User: The target is a MoaD/ThiS family protein from an Elusimicrobiota bacterium.

Target sequence: MNYTIECEVFGALQKKIKKNKFTLKIKEGTTYEQLLTKSLKFSPEHSRHLTIISNSKSVGDFSEKIPNKANIKVLMAIGGG

Starting nanobody, numbered sequentially along the chain: QVQLQESGGGSVQAGGSLKLSCAASGRTLSDSGMGWFRQAPGQDREFVATIDSDGAAYYADSVKGRFTISRDNAKNTGYLQMNSLKPEDTAVYYCAAFVLDEDRYFKRRIYWGQGTQVTVSS

The predicted pose of the binder on its target:
Amino acid sequence: MNYTIECEVFGALQKKIKKNKFTLKIKEGTTYEQLLTKSLKFSPEHSRHLTIISNSKSVGDFSEKIPNKANIKVLMAIGGG
Amino acid sequence: QVQLQESGGGSVQAGGSLKLSCAASGRTLSDSGMGWFRQAPGQDREFVATIDSDGAAYYADSVKGRFTISRDNAKNTGYLQMNSLKPEDTAVYYCAAFVLDEDRYFKRRIYWGQGTQVTVSS
């Protein structure tokens, strides 16, 4: 079963992705970690500098599953230097 | 460890303004993200704004254009300027710091303040 989510990517992350706001289709059971590393193609090291706000709540554990129709903001909360 | 202390809350009439402060101690936060969340009675805590270590700011749609987040790294302090306040902005406002978890790439260490009450009367 495919879920549909909305993603918004902020800050320096916009330089890698020309569109800062977009819709993705993901499989049910996809985790936030998989979104970052497999869908958005961030390395694990880059991903550790990111923060996710999902449906207005901070995500503390990226192994959690993404709900259908989630509104996801991907932010750089810890700078790269 | 990081300790966060909010201040600047209070009561104000609708249309008024307040400026919240979040003083951090125990660790310099210049390389960390900071944010504000709020919780009204009977509601879950909700995102209001974040500012990354480079100063880029991000806002919930409900506050965009009315609230401004900022930080002063020399004072280890974050701020939330709240203008054009509405009764629905009434909540306890919590400061947050997003600190890198050195051992686990996919977990975040999030520190919270104790909260400051903002009450907006019609």
């Amino acid at each position: 079963m495919n879920y549909t989510i909305e993603c918004e990517v902020f800050g320096a992350l916009q330089k890698k992705i020309k569109k800062n706001k977009f819709t993705l289709k993901i499989k049910e059971g996809t985790t936030y970690e998989q979104l970052l590393t497999k869908s958005l193609k961030f390395s694990p090291e880059h991903s550790r500098h990111l923060t996710i706000i999902s449906n207005s709540k901070s995500v503390g554990d990226f192994s959690e599953k993404i709900p259908n129709k989630a509104n996801i903001k991907v932010l750089m909360a810890i700078g790269g230097g | 460890q990081v300790q966060l202390q909010e201040s600047g809350g209070g009561s104000v009439q609708a249309g008024g303004s307040l400026k919240l402060s979040c003083a951090a101690s125990g660790r310099t936060l210049s390389d960390s993200g900071m944010g504000w969340f709020r919780q009204a009675p009977g509601q879950d805590r909700e995102f209001v704004a974040t500012i990354d270590s480079d100063g880029a700011a991000y806002y919930a749609d409900s506050v965009k254009g009315r609230f401004t987040i900022s930080r002063d790294n020399a004072k280890n302090t974050g701020y939330l300027q709240m203008n054009s306040l509405k009764p629905e902005d009434t909540a306890v406002y919590y400061c947050a710091a997003f600190v890198l978890d050195e051992d686990r790439y996919f977990k975040r260490r999030i520190y919270w303040g104790q909260g400051t009450q903002v009450t907006v009367s019609s």

Model: All structures and changes in binding here are predictions, not measurements.

User: What do the CDR3 mutations D101T and Y105F do in the first trial?

Model: The modelled interface holds steady, so the starting sequence remains the working design. The binder's Asp101 grazes the target's Arg48, and its Tyr105 lies against the target's Pro44, Glu45 and Arg48. Neither replacement keeps a steady contact, so those interactions seem dispensable at this stage.

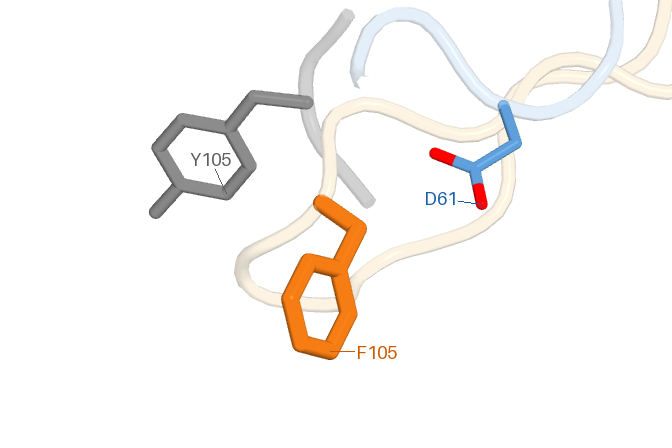
Y105F near the target's Asp61, with the old binder laid onto the new pose, the old side chain gray, the new one orange and target residues blue. Throughout, dashed lines are the polar contacts of just the one model drawn; only those that persist from model to model count as bonds in the text.

User: What about F98L, also in CDR3?

Model: The modelled interface deteriorates. The binder's Phe98 rests on the target's Thr51 and Ala77, whereas the leucine variant cannot be placed reliably. Both side chains are hydrophobic, so shape may matter here.

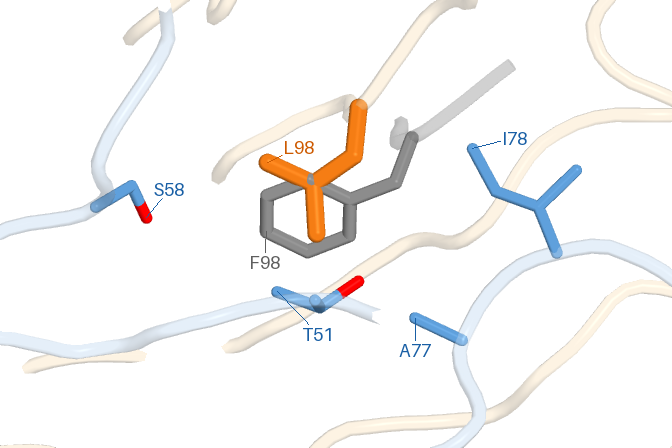
F98L with the target's Thr51, Ser58, Ala77 and Ile78.

User: Suppose G33R in CDR1 and S53G in CDR2 come together with F98Y and F106Y.

Model: This set makes the modelled interface deteriorate. The binder's Gly33 and Ser53 hydrogen-bond to the target's backbone at Ala77 and Gly79, while its Phe106 nestles among the target's Glu33, Thr37, Pro44, Ser47 and Phe62. A bulky arginine or an added hydroxyl could crowd such sites, but the variant's pose is uncertain and no single mutation can be blamed.

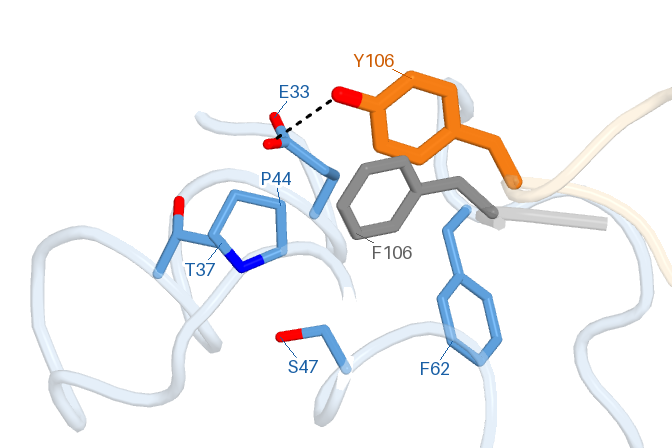
F106Y with the target's Glu33, Thr37, Pro44, Ser47 and Phe62.

User: How do G33W, T50V, V99A and F106H fare?

Model: The modelled interface deteriorates, with no dependable pose. In the working design, CDR2's Thr50 touches the target's Leu75 and CDR3's Val99 brushes its Ile78. Tryptophan may not fit where glycine approaches the target's backbone, and histidine makes the ring at 106 more polar, but these effects cannot be separated.

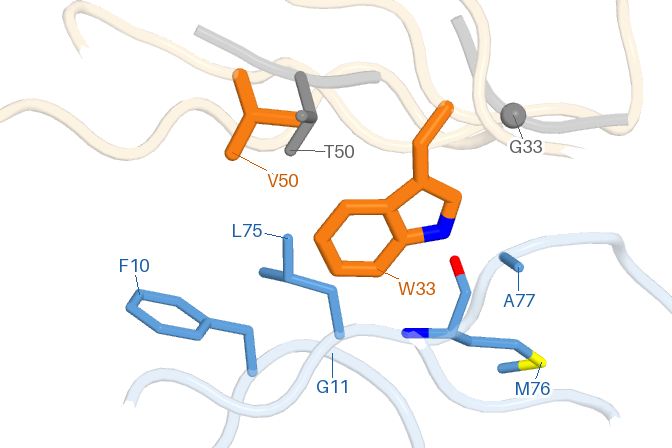
G33W and T50V with the target's Phe10, Gly11, Leu75, Met76 and Ala77.

User: And Y58W in CDR2 with R108Y in CDR3?

Model: With this pair the modelled interface deteriorates. The binder's Tyr58 covers the target's Phe10, Gly11 and Leu75, and its Arg108 hydrogen-bonds to the target's backbone at Ser47, Arg48 and Leu50. Tyrosine could hardly reproduce that network, and tryptophan may be too large, though without a trustworthy pose both ideas are conjecture.

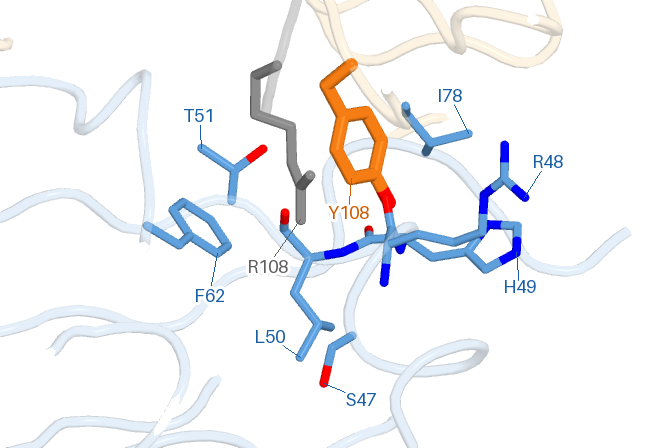
R108Y, with the variant laid onto the earlier design's pose, near the target's Ser47 to Thr51, Phe62 and Ile78.

User: What happens with S32W, Y58L, V99I and K107R?

Model: The modelled interface is essentially unchanged, and the working design stays. The binder's Trp32 only skims the target's Gly79 and Gly80, Leu58 keeps just the target's Phe10, and Ile99 has no steady partner. Arg107 preserves lysine's salt bridge to the target's Asp61, as its positive charge would suggest.

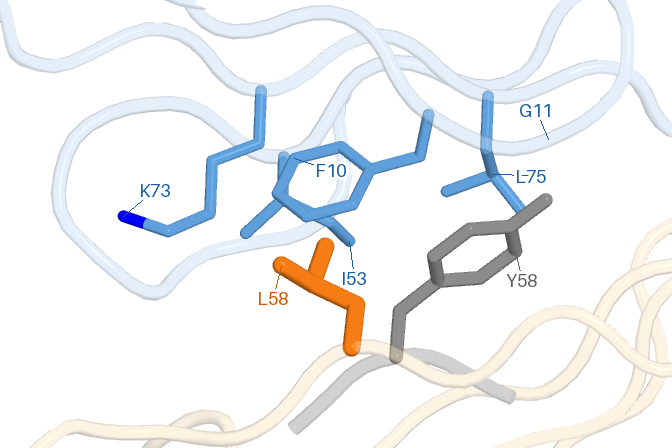
Y58L with the target's Phe10, Gly11, Ile53, Lys73 and Leu75.

User: What does F98T with D101E give?

Model: The modelled interface deteriorates, and the binder's placement becomes doubtful. Threonine offers far less nonpolar surface than Phe98 presents to the target's Thr51 and Ala77. That is a plausible cause, although the longer acid at binder position 101, near the target's Arg48, may contribute.

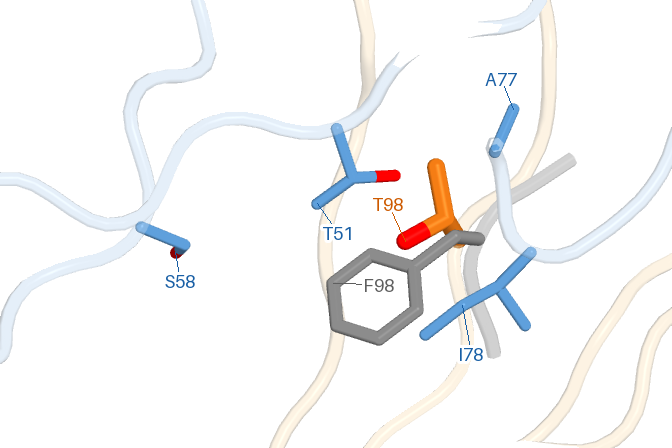
F98T with the target's Thr51, Ser58, Ala77 and Ile78.

User: And Y58V by itself?

Model: The modelled interface improves, and this variant becomes the working design. Valine gives up tyrosine's contact with the target's Gly11 but keeps Phe10 and Leu75. A compact, branched side chain apparently suits this hydrophobic patch, although the contacts alone do not explain the gain.

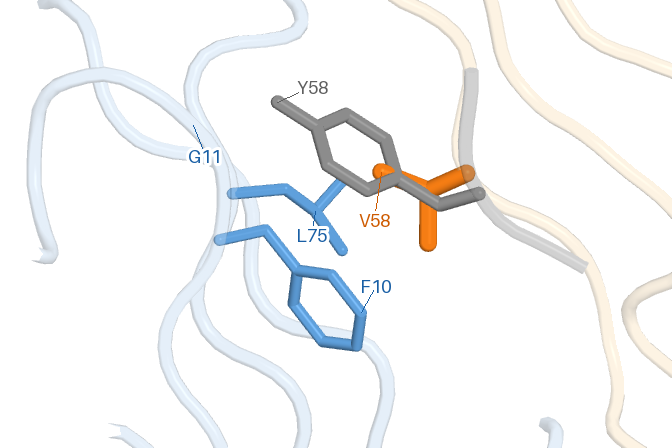
Y58V with the target's Phe10, Gly11 and Leu75.

User: The next trial combines D31I in CDR1 with T50I, S53A and R108K. What follows?

Model: There is little net change in the modelled interface, so none is kept. The binder's Lys108 bonds to the target's backbone much as arginine does, Ile50 still meets the target's Leu75, and Ala53 remains a light contact. Ile31 loses aspartate's backbone bond to the target's Gly79, while new CDR3 contacts with the target's Arg48 and His49 may compensate.

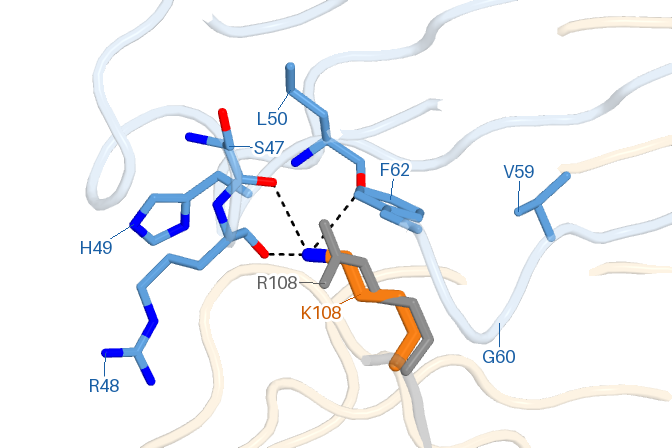
R108K with the target's Ser47 to Leu50, Val59, Gly60 and Phe62.

User: What about T50E, D52E, F98T and Y105G?

Model: The modelled interface deteriorates sharply, leaving no credible pose. The binder's Thr50 and Asp52 lie along the target's Leu75, Met76 and Ala77, a nonpolar stretch likely to suit long acidic side chains poorly. The set also strips away the rings that meet the target's Ile78, Pro44 and Arg48, so several causes are possible.

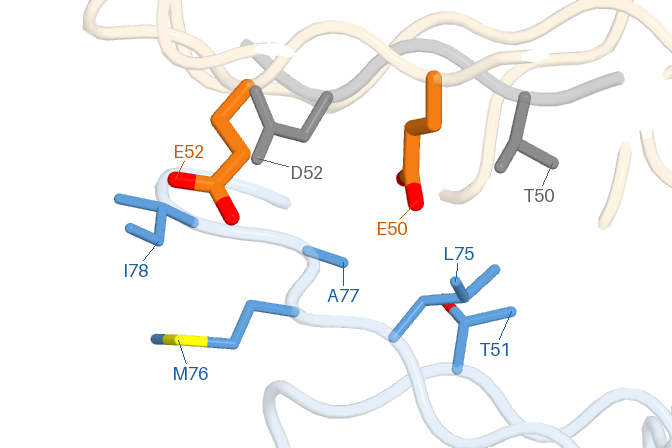
D52E and T50E with the target's Thr51 and Leu75 to Ile78.

User: How does A57P in CDR2 do alongside R108Q?

Model: Together they improve the modelled interface, and both are carried forward. The binder's Gln108 drops arginine's bond to the target's Ser47, keeps those to the Leu50 and Gly60 backbone, and adds one to Thr51. Its amide can both donate and accept hydrogen bonds, so a charge seems unnecessary. Like the alanine before it, Pro57 has no steady target contact, but it may stiffen the loop, so the credit cannot be assigned.

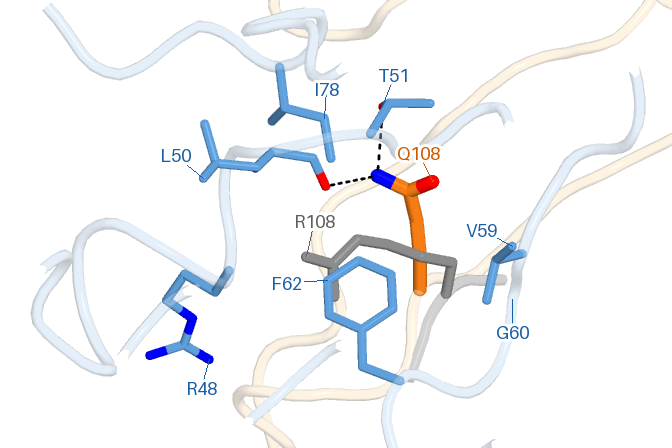
R108Q with the target's Arg48, Leu50, Thr51, Val59, Gly60, Phe62 and Ile78.

User: What comes of S32A and D52S?

Model: The modelled interface improves, and both join the working design. The binder's Ala32 still grazes the target's Ala77, and Ser52 sits against it as aspartate does. Removing a charge beside a nonpolar surface could help, but the contacts barely change and neither mutation is tested alone.

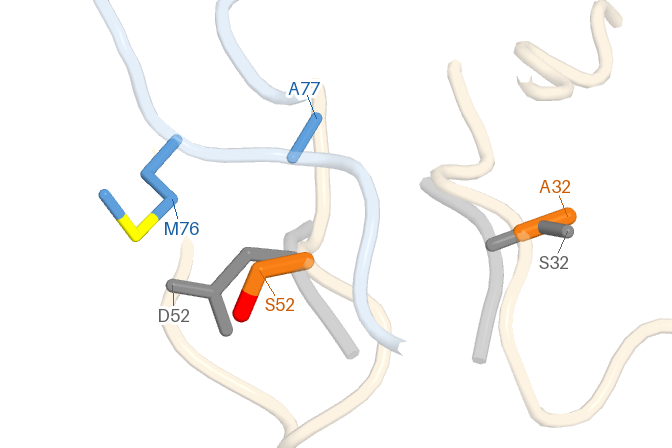
D52S and S32A with the target's Met76 and Ala77.

User: And the charge reversal D54R in CDR2?

Model: On its own, it makes the modelled interface deteriorate. Neither side chain holds a contact with the target, so the effect is presumably indirect. Elsewhere, the binder's Tyr105 gains a hydrogen bond to the target's Glu45, but Gln108 loses its bond to the target's Thr51, and contacts with the target's Leu75 and Ser47 drop away.

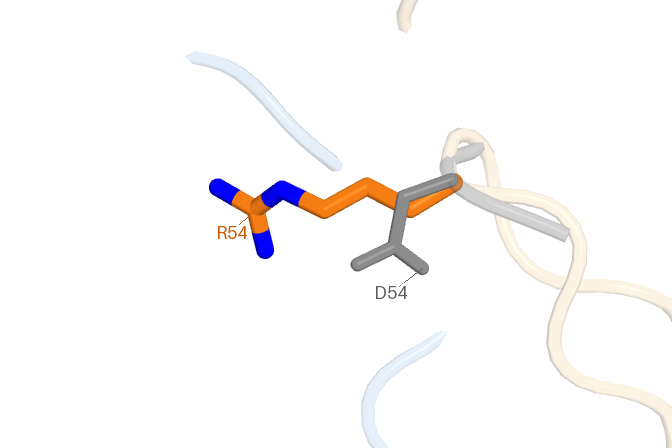
D54R, with no target residue close enough to be drawn.

User: What if D54R is paired with F98I?

Model: Again the modelled interface deteriorates. The binder's Phe98 now spans the target's Thr51 and Ile78, whereas isoleucine reaches only Ile78. Gln108 also loses its bond to Thr51, and a new salt bridge from the binder's Arg104 to the target's Asp61 is apparently not enough to compensate.

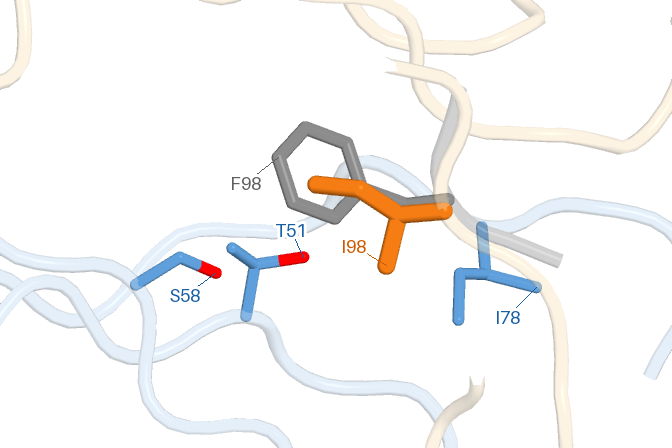
F98I with the target's Thr51, Ser58 and Ile78.

User: And F98I with I110T, further along CDR3?

Model: The modelled interface deteriorates here too. The binder's Ile110 lightly touches the target's Ser58 and Gly60, and threonine retains only Ser58. Both Ile98 and Gln108 lose hold of the target's Thr51, a recurring loss that suggests this strand residue matters.

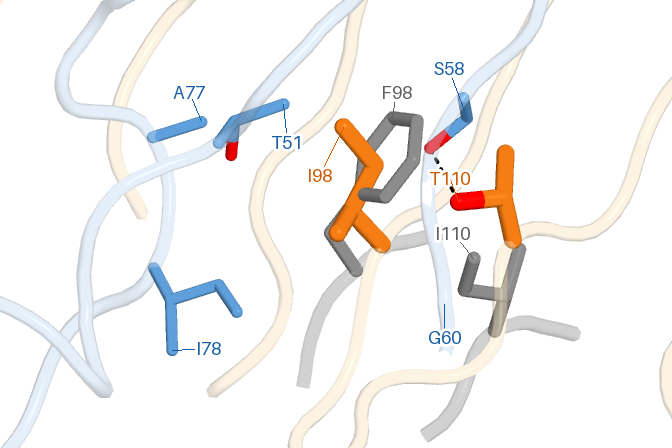
F98I and I110T with the target's Thr51, Ser58, Gly60, Ala77 and Ile78.

User: What happens with D31N, D54R, F98I and K107S?

Model: The modelled interface improves, and all four enter the working design. The binder's Asn31 keeps the backbone bond to the target's Gly79, and Ser107 trades lysine's contact with the target's Asp61 for a hydrogen bond to its Gly60 backbone. Arg54 still has no partner, but Ile98 and Gln108 now both keep the target's Thr51. Since D54R with F98I is unfavorable without them, D31N, K107S or both make the difference, perhaps by letting CDR3 settle more closely.

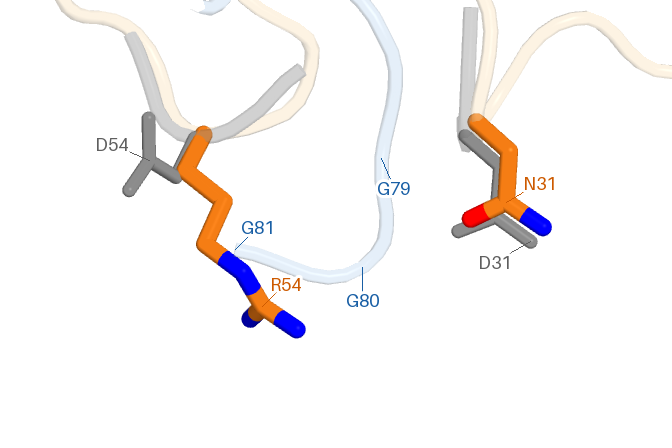
D31N and D54R with the target's Gly79, Gly80 and Gly81.

User: How about N31K and F106S?

Model: The modelled interface deteriorates markedly, and the pair is dropped. The binder's Lys31 maintains the bond to the target's Gly79. Ser106 keeps the backbone bond to the target's Phe62 and hydrogen-bonds to its Glu33, but forfeits the ring's packing against these residues and Thr37, Pro44 and Arg48. Emptying that pocket is the likelier cause, though it is not isolated.

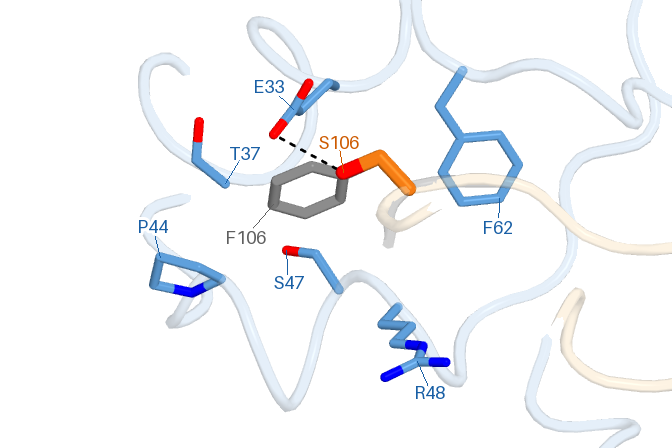
F106S with the target's Glu33, Thr37, Pro44, Ser47, Arg48 and Phe62.

User: What do A32V and V99I do?

Model: They cause the modelled interface to deteriorate, so neither is adopted. Both larger side chains only brush the target, around Ala77 and Ile78, while the binder's Asn31 loses its backbone bond to the target's Gly79. CDR1 may shift slightly, but bulk alone is a weak explanation, since an earlier set with Trp32 and Ile99 is tolerated.

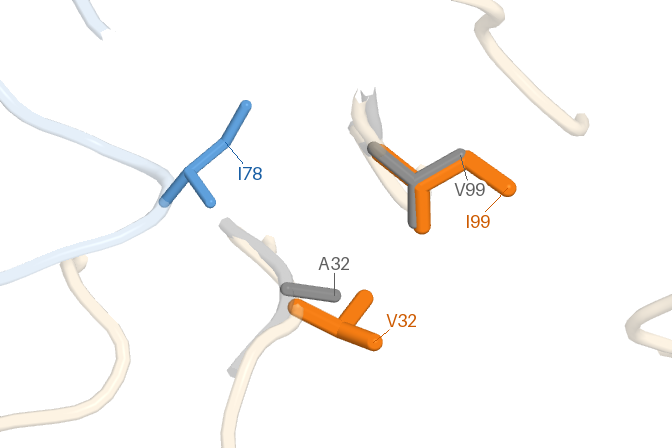
A32V and V99I with the target's Ile78.

User: And T50S with V99A?

Model: The modelled interface deteriorates substantially. The binder's Ser50 skims the target's Leu75, as threonine does, plus Met76 and Ala77, while Ala99 still grazes its Ile78. Elsewhere, the binder's Phe47 loses its packing against the target's Ser56, and Ser53 its backbone bond to the target's Ala77. The trimmed side chains may normally brace the binding surface, as their own contacts hardly explain so large an effect.

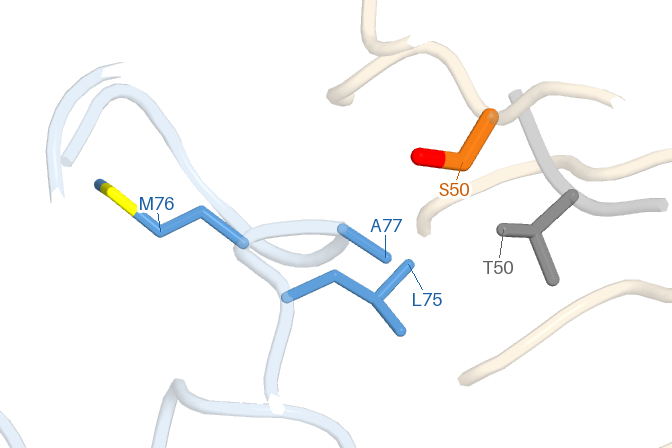
T50S with the target's Leu75, Met76 and Ala77.

User: Which design comes out best overall?

Model: It is the one carrying D31N, S32A, D52S, D54R, A57P, Y58V, F98I, K107S and R108Q. Its modelled interface is confidently placed and greatly improved over the start.

Final sequence: QVQLQESGGGSVQAGGSLKLSCAASGRTLSNAGMGWFRQAPGQDREFVATISSRGAPVYADSVKGRFTISRDNAKNTGYLQMNSLKPEDTAVYYCAAIVLDEDRYFSQRIYWGQGTQVTVSS

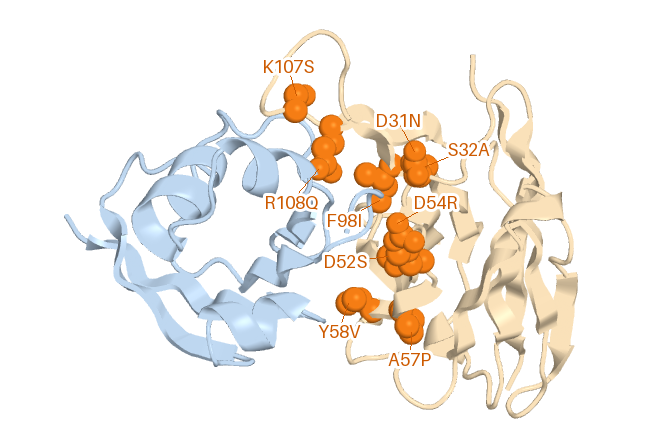
The whole final complex, with the target pale blue, the binder pale orange and side chains that differ from the start as orange spheres.

User: What does this target want from a binder?

Model: The predictions favor a CDR3 that combines hydrophobic packing with hydrogen bonds to the target's backbone. The binder's Phe106 fills the pocket around the target's Thr37, Pro44 and Phe62, with Tyr105 alongside at Glu45 and Arg48. Position 108 suits a long hydrogen-bond donor, here a glutamine reaching the target's Arg48, Leu50 and Thr51, next to a small polar Ser107. Position 98 needs a hydrophobic side chain that meets the target's Thr51: phenylalanine, or isoleucine with the right accompanying mutations.

Along the target's Ala77 to Gly79, the favored design uses small, uncharged residues at binder positions 31 to 33, 52 and 53, with several backbone hydrogen bonds. The binder's compact Val58 covers the target's Phe10 and Leu75. Its framework Phe47 lies on the target's Ile53, Ser56 and Lys73, and its Asp44 and Arg104 form salt bridges with the target's Lys57 and Asp61, though these three positions are untested.

The predictions argue against leucine at binder position 98 and against D54R alone. Less certainly, because the evidence comes from combined mutations, they discourage replacing Phe106, putting bulk at 33, a ring at 108, threonine at 98 or glutamates at 50 and 52, and shrinking Thr50 and Val99 together.